# Reading a nanobody's interface with a sigma24-like subunit

The target is a sigma24-like specialized sigma subunit of RNA polymerase from Actinomycetes, possibly a single domain of it: MRDEAGFTDFVHDRSTALLRTAVLLVGGDRGHAEDLLQGVLERMYVRWARIEGPPEAYARRALAHAAVNRWRSRRRRPPEQPLRDPDPGGAAPGDGAATVDLRDALVRALLTLPPRQRAVLVLRYLDDLPEDEVARALGCSVGTVKSQASRGLSRLRDRSAHLEISTGGTR

The starting binder is a nanobody: QVQLVETGGGLVQPGGSLRLSCTASGFTPRYRMVTWYRQAPGKQRELVAVITNKDGYTNYTDSVRGRFTISRDNTKNMVYLQMNSLKPEDTAVYYCNVLLYFSWGQGTQVTVSS

Here is the predicted structure of the unmutated complex.
């Protein structure tokens, strides 16, 4: 049932994984990732009763879409901070559990990729989204998803001999 | 470290009013979705009211709709729950919570007794 308790449980259970996706999508900046995720979750709250299908898949698609909009906006408006309160000191989702360990070799390798290649690899292989959903979220063709995945995997292979490129190998 | 503090509770007669306040150290609530919950003795904690950050969208559980109003004051960095026409069934400890944070404060007791 799509009720308020259901939304609260969803955020509690999935926010750490969603934040990991957000951090990788925005290029490692945790503050921007938290803002992105909060925006997605607020919109999901408003629409909660109307979300069809698994809410986590909806959230990941919404994160991808928001990240594309952010990439476009960066070209037109530099990072400007209208109000800079201190970050909530470690009270972010999954406090005490590392949400994204930037020392992780796979994470570091992913962050070296061009943004679209990184987004394709993250959504396809870390988040298990189908190619057609990734294409819709990123605003490109399935063919582009396949080519960006191939290029991204090739770059990862070239950068690390010990890096395993598989969603099953990084769990 | 984020700490949530709820104030404004007390003892009131049926039909009375109270205004609860939510403050948080370490950030300004006006940039986060804020939710009020309540927990009556022997019952599960339940959602009461929500206010979102971006559009200021508000929502309420059915039993308080029309009687309670959630709001924020950006000049004071405060979130409020105005409770009017209080009934004995509103007796509970009230908590505020901020989206993406999973710590509970001590809450503030509201008691409505005839």
């Amino acid at each position: 049932m799509r009720d308020e308790a259901g939304f609260t449980d969803f955020v509690h259970d999935r926010s750490t994984a969603l934040l990991r996706t957000a951090v990788l999508l925005v290029g490692g900046d945790r503050g921007h990732a938290e803002d992105l995720l909060q925006g997605v979750l607020e919109r999901m709250y408003v629409r909660w009763a109307r979300i069809e299908g698994p809410p986590e898949a909806y959230a990941r698609r919404a994160l991808a879409h928001a990240a594309v909009n952010r990439w476009r906006s960066r070209r037109r408006r530099p990072p400007e901070q209208p109000l800079r309160d201190p970050d909530p000191g470690g009270a972010a989702p999954g406090d005490g559990a590392a949400t994204v360990d930037l020392r992780d070799a796979l994470v570091r390798a992913l962050l070296t990729l061009p943004p679209r290649q990184r987004a394709v690899l993250v959504l396809r292989y870390l988040d298990d989204l189908p190619e057609d959903e990734v294409a819709r979220a990123l605003g490109c063709s399935v063919g582009t998803v396949k080519s960006q995945a191939s290029r991204g995997l090739s770059r990862l292979r070239d950068r690390s001999a010990h890096l395993e490129i598989s969603t099953g190998g990084t769990r | 470290q984020v700490q949530l503090v709820e104030t404004g509770g007390g003892l009131v007669q049926p039909g009375g009013s109270l205004r609860l306040s939510c403050t948080a150290s370490g950030f300004t609530p006006r940039y986060r979705m804020v939710t009020w919950y309540r927990q009556a003795p022997g019952k599960q904690r339940e959602l009461v009211a929500v206010i979102t950050n971006k559009d200021g969208y508000t929502n309420y559980t059915d039993s308080v709709r029309g009687r309670f109003t959630i709001s924020r004051d950006n000049t004071k960095n405060m979130v409020y729950l105005q409770m009017n026409s209080l009934k004995p069934e509103d007796t509970a400890v009230y908590y505020c919570n901020v989206l993406l944070y999973f710590s509970w404060g001590q809450g503030t007791q509201v008691t409505v007794s005839s």

The site is helical, mixing nonpolar target residues such as V11, L37 and Y45 with polar ones such as Q38 and E42. All three binder loops (CDR1, CDR2 and CDR3) and part of the framework touch it. Numbering is sequential along each chain, not an antibody scheme. All structures and binding changes here come from computation, not experiment.

## N53S+F102P

Binder N53 (CDR2) has a backbone hydrogen bond to target E42, and F102 (CDR3) lies against target V11 and H12. What follows from N53S+F102P?

Predicted affinity rises, making this mutant the running best. S53 adds side-chain hydrogen bonds to target Q38 and E42, while P102 makes no lasting contact. The new bonds may help, as may a stiffer CDR3, but the edits cannot be separated.

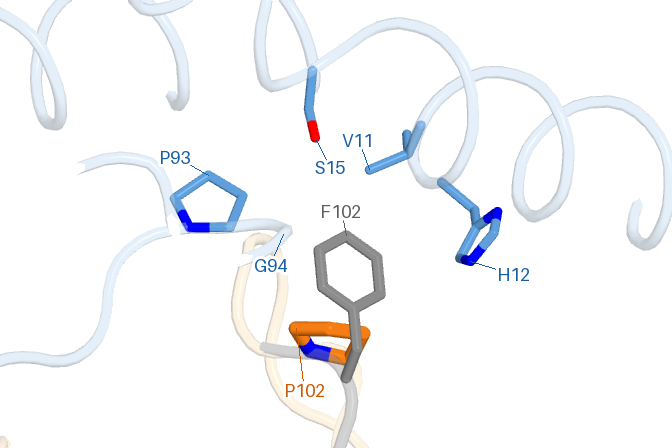
F102P near target V11, H12 and S15, with the old side chain gray, the new one orange and target residues blue. In every panel, a dashed line is a polar contact in that particular model; the text follows the consensus of the predictions, so the two can differ.

## K54G+L100W

Binder K54 (CDR2) grazes target E42, and L100 (CDR3) rests on target L37, Q38 and L41. How does K54G+L100W fare?

It comes out behind in the prediction. G54 loses contact, W100 trades target L41 for E34, and the binder shifts, taking its L99 off L41 too. Tryptophan may be too bulky here.

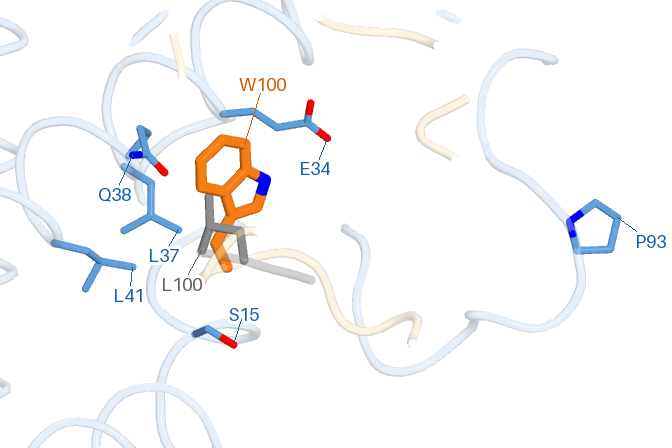
L100W beside target E34, L37, Q38 and L41.

## T52Y+L99R

Binder T52 (CDR2) meets target E42, and L99 (CDR3) sits against target V11, Q38 and L41. What does T52Y+L99R do?

Computed binding goes down sharply, and no reliable pose emerges. A charge in a largely nonpolar spot could be responsible, as could crowding at 52.

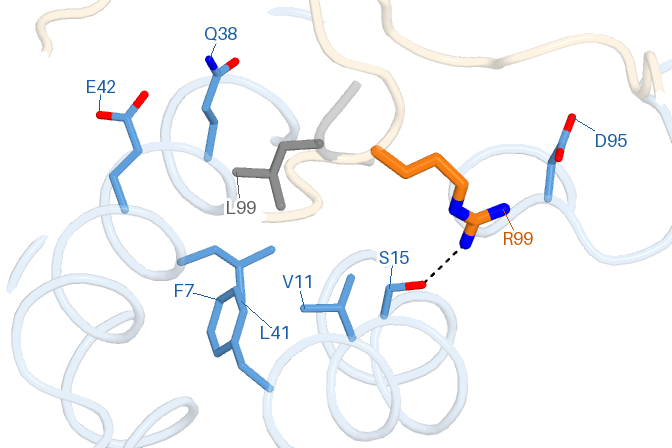
L99R among target V11, Q38, L41 and E42.

## R32K+S53Y

Binder R32 (CDR1) forms salt bridges with target E34 and D35 and leans on Q38. Binder S53 hydrogen-bonds to target Q38 and E42. Where does R32K+S53Y land?

Predicted affinity is about unchanged, and the running best stands. K32 keeps the D35 bridge and Q38 contact, while Y53 retains only the backbone bond to E42. Binder K54 gains a backbone bond to that glutamate, perhaps offsetting the losses.

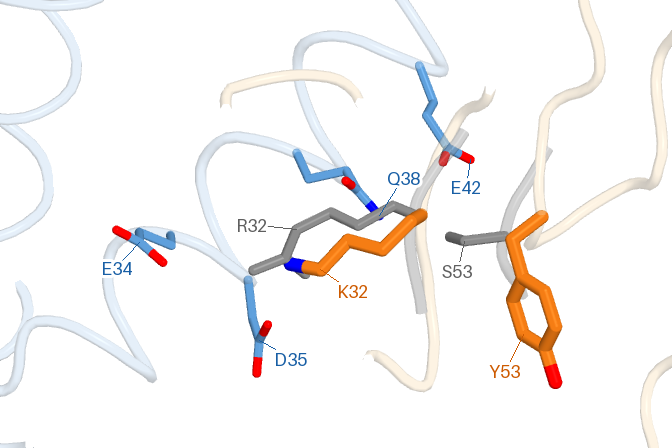
R32K+S53Y with target E34, D35, Q38 and E42.

## L100P

Binder L100 lies on target L37, Q38 and L41. What happens with L100P alone?

The mutant comes out ahead in the prediction and becomes the running best. P100 nestles against target E34, L37 and Q38, with a backbone hydrogen bond to S15. The pose shifts: binder M33 reaches target F7 and binder N59 bonds to target Y45, though some other contacts lapse. Proline's ring probably holds CDR3 in a shape that suits the site.

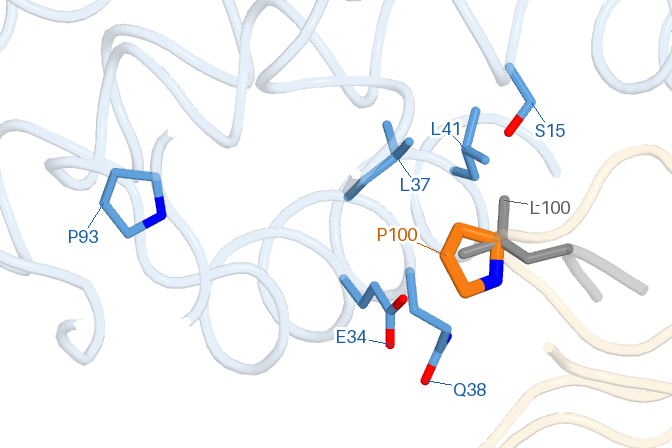
L100P near target S15, E34, L37 and Q38.

## Y31T+L99Q

Binder Y31 (CDR1) only brushes target Q38, and L99 now presses on target V11 and L41. What is the effect of Y31T+L99Q?

Predicted affinity falls. T31 remains marginal, and Q99 merely skims V11, Q38 and L41. A polar amide likely fits this patch less well than leucine.

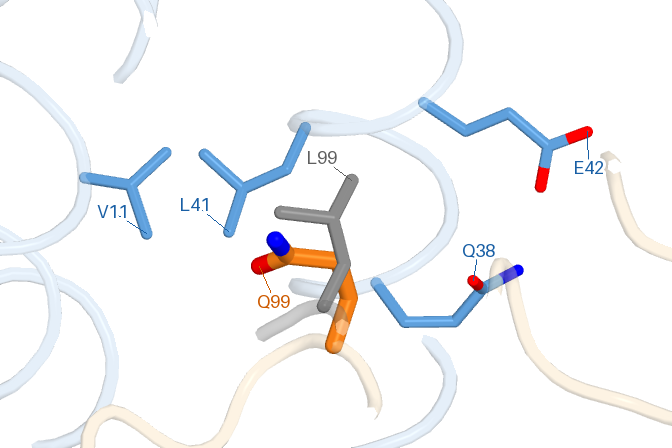
L99Q facing target V11, Q38 and L41.

## L99P

Starting again from binder L99 on target V11 and L41, what does L99P do?

Computed binding goes down. P99 hardly reaches either residue, and binder P100, P102 and W104 lose contacts with target E34, S15 and H12, respectively. This lone edit suggests that leucine both fills the patch and helps seat the loop.

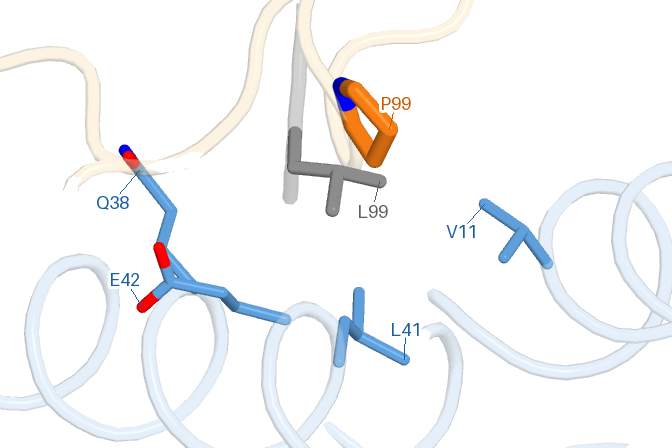
L99P by target V11, Q38 and L41.

## M33V+P100Y

Binder M33 (CDR1) spans target F7, E42 and Y45, while P100 contacts target S15, E34, L37 and Q38. How does M33V+P100Y compare?

It comes out far behind in the prediction, without a trustworthy pose. Valine lacks methionine's reach, and tyrosine replaces proline's constraint with bulk; either could be the cause.

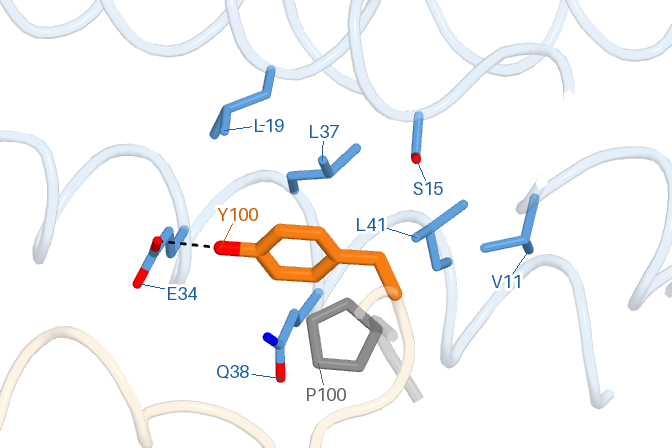
P100Y amid target S15, E34, L37 and Q38.

## R32E+L99V

Binder R32 pairs with target D35 and touches Q38, and binder L99 covers target V11 and L41. What comes of R32E+L99V?

Predicted affinity falls steeply, and the binder's placement is uncertain. Glutamate would plausibly be repelled by the target's acidic E34 and D35, and valine may be too short at 99.

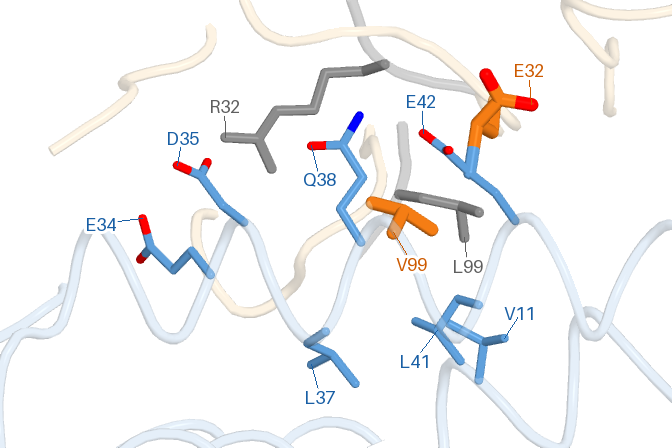
R32E+L99V with target V11, E34, D35 and L41.

## Y31M+N59D+L99S

Binder Y31 grazes target Q38, N59 (beside CDR2's Y57) hydrogen-bonds to target E4 and Y45, and L99 meets target V11 and L41. What does Y31M+N59D+L99S bring?

Computed binding goes down a long way. In a shifted pose, M31 has no stable contact, D59 loses its hydrogen bonds, and S99 scarcely touches the patch. Small, polar serine probably leaves it unfilled, and aspartate may repel target E4.

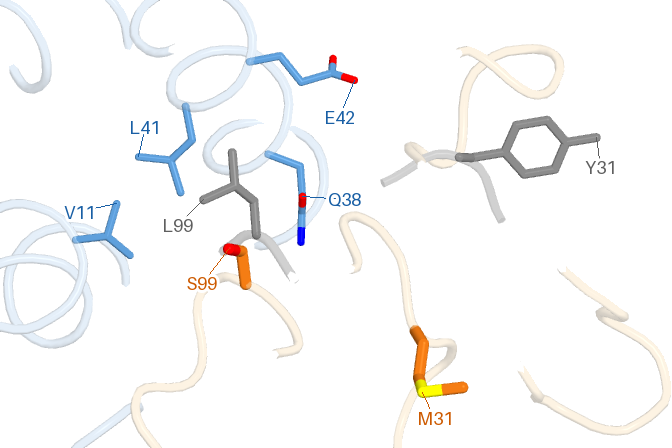
Y31M+L99S near target V11, Q38 and L41.

## V50P

Binder V50 (CDR2) sits against target Y45. What does V50P change?

This mutant comes out behind in the prediction. P50 still meets Y45, as binder Y57 now does, but binder M33 leaves target F7, N59 loses its bond to target Y45, and P100 leaves target Q38. Proline may distort the strand supporting these contacts.

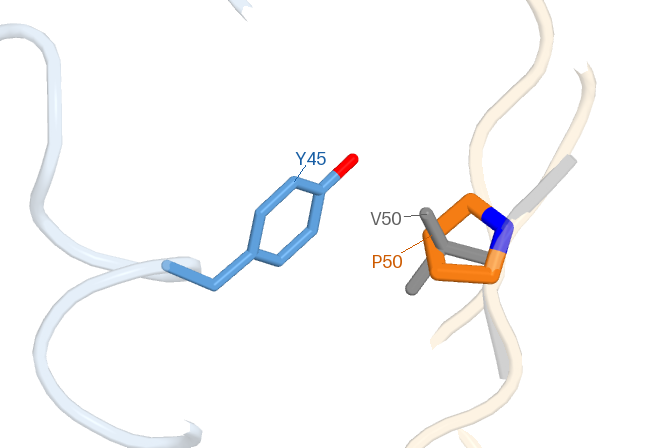
V50P at target Y45, with the old binder overlaid on the new pose.

## Y31L+L99P+Y101S

Binder Y31 brushes target Q38, L99 rests on target V11 and L41, and Y101 (CDR3) lies against and hydrogen-bonds to target E34. How does Y31L+L99P+Y101S fare?

Predicted affinity falls. L31 and S101 hold no contact, P99 makes only glancing ones, and the shifted pose breaks binder P100's bond to target S15. L99P already lowers computed binding by itself, so the other edits' roles are unclear.

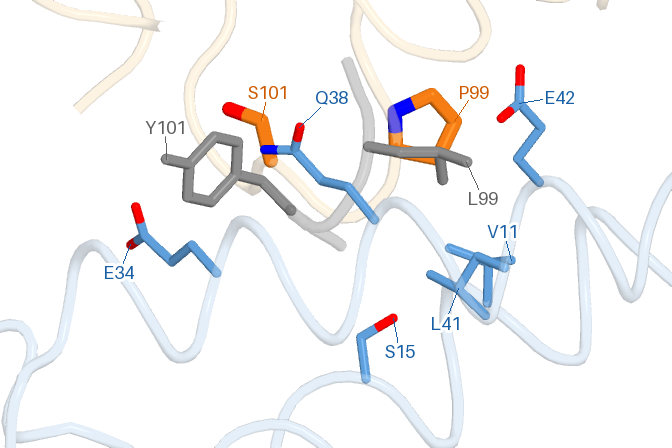
L99P+Y101S with target V11, E34 and L41.

## Y57N+N59D+Y101N

Binder Y57 skims target Y45, N59 bonds to target E4 and Y45, and Y101 engages target E34. What results from Y57N+N59D+Y101N?

Computed binding goes down markedly. N57 loses contact, D59 bonds only to Y45, and N101 leaves E34 to graze target H12. Removing aromatic surface and putting an acid near E4 may both contribute.

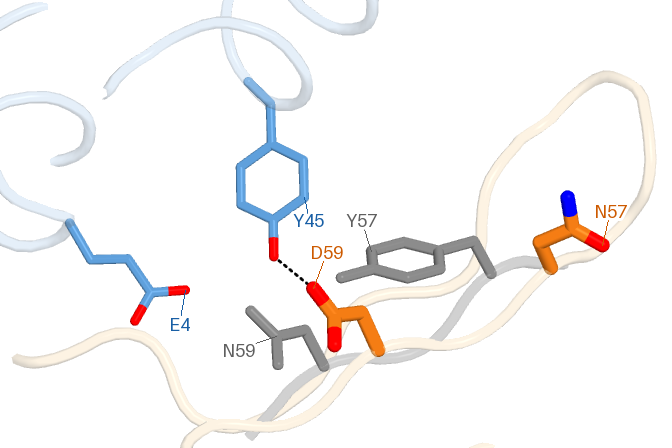
Y57N+N59D near target E4 and Y45.

## R32V+L99Y

Binder R32 contacts target D35 and Q38, and binder L99 contacts target V11 and L41. Where does R32V+L99Y end up?

It comes out well behind in the prediction, with no dependable pose. Valine cannot form the salt bridge, and tyrosine may overfill leucine's place.

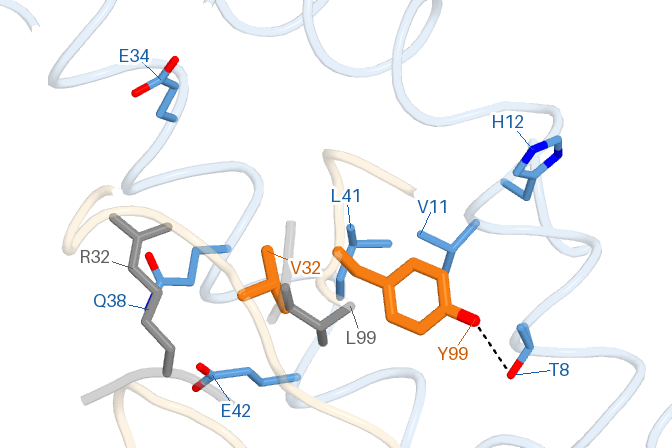
R32V+L99Y among target V11, E34, Q38 and L41.

## P29N+Y31M+K54Y

Binder P29 (CDR1) has no regular contact, while Y31 and K54 just brush target Q38 and E42, respectively. What does P29N+Y31M+K54Y do?

Predicted affinity rises, and this mutant takes over as the running best. N29 hydrogen-bonds to target E34 and the backbone of target G31, and rests on D35. Y54 lies on target E42 and V46, while M31 stays peripheral. As the pose shifts, binder F27 and R30 join the interface, though N59 loses its bond to target Y45. The wider footprint probably helps, but no single edit can be credited.

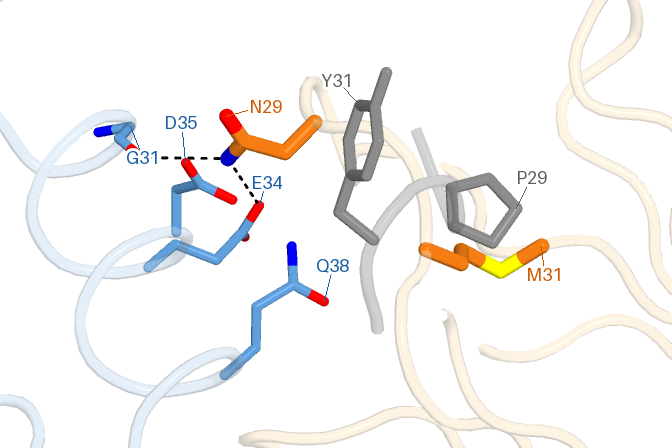
P29N+Y31M by target G31, E34, D35 and Q38, with the old binder overlaid on the new pose.

## P100T

Binder P100 bonds through its backbone to target S15 and fits against E34, L37 and Q38. What follows from P100T?

Computed binding goes down. T100 only skims target L37, Q38 and L41, and the S15 bond disappears. Binder R32 and Y54 gain contacts, but F27 loses its own and N29 no longer bonds to target E34. Proline's constraint seems to help position CDR1 as well.

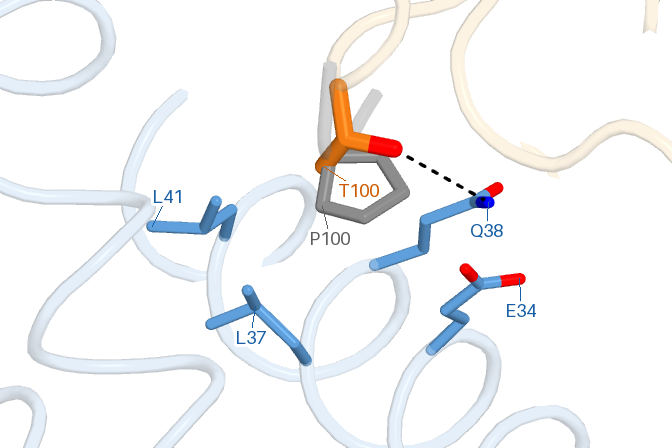
P100T beside target E34, L37, Q38 and L41.

## N29P+T52I+P102F

Binder N29 contacts target G31, E34 and D35, T52 meets target E42 and Y45, and P102 touches target H12. How does N29P+T52I+P102F compare?

Predicted affinity falls heavily, and no convincing pose remains. Proline cannot make asparagine's side-chain hydrogen bonds, isoleucine may crowd E42, and phenylalanine may loosen CDR3. Their shares are unknown.

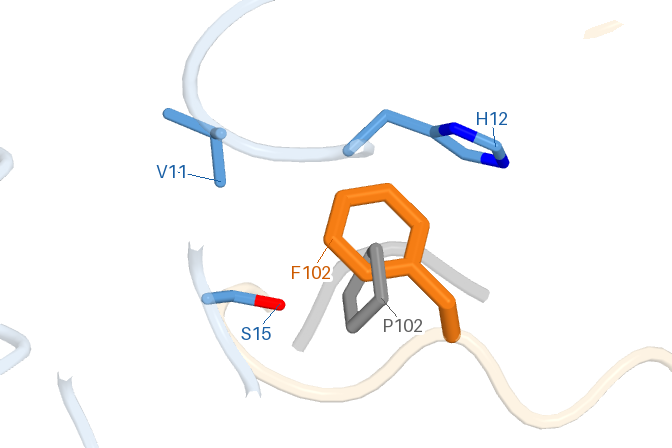
P102F near target V11, H12 and S15.

## What this target wants

The best design overall carries P29N+Y31M+N53S+K54Y+L100P+F102P. It comes out far ahead of the start in the prediction, with a confidently modelled interface.

Its sequence is: QVQLVETGGGLVQPGGSLRLSCTASGFTNRMRMVTWYRQAPGKQRELVAVITSYDGYTNYTDSVRGRFTISRDNTKNMVYLQMNSLKPEDTAVYYCNVLPYPSWGQGTQVTVSS

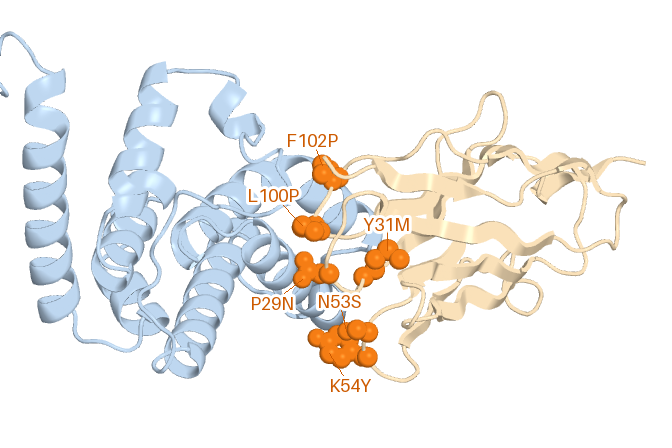
The final complex, with the target pale blue, the binder pale orange and side chains that differ from the start as orange spheres.

The predictions favor a CDR3 with leucine at 99, against target F7, V11 and L41, and proline at 100, against target L37 and Q38. Every mutant replacing L99 has lower computed binding, and proline at 100 beats both leucine and threonine in single edits.

Support for the rest comes mostly from contacts and combined edits. The favored designs place a positive residue at binder 32 and a hydrogen-bonding one at 29, facing the target's acidic E34 and D35, with binder Y101 also bonding to E34. Around target E42, Y45 and V46, they use methionine at binder 33, compact side chains at 50 and 52, a backbone hydrogen bond from 53, and tyrosines at 54 and 57.

The predictions argue against proline at binder 50 or 99 and, more tentatively, against acids at 32 or 59, larger side chains at 52, and bulky aromatics at 99 or 100.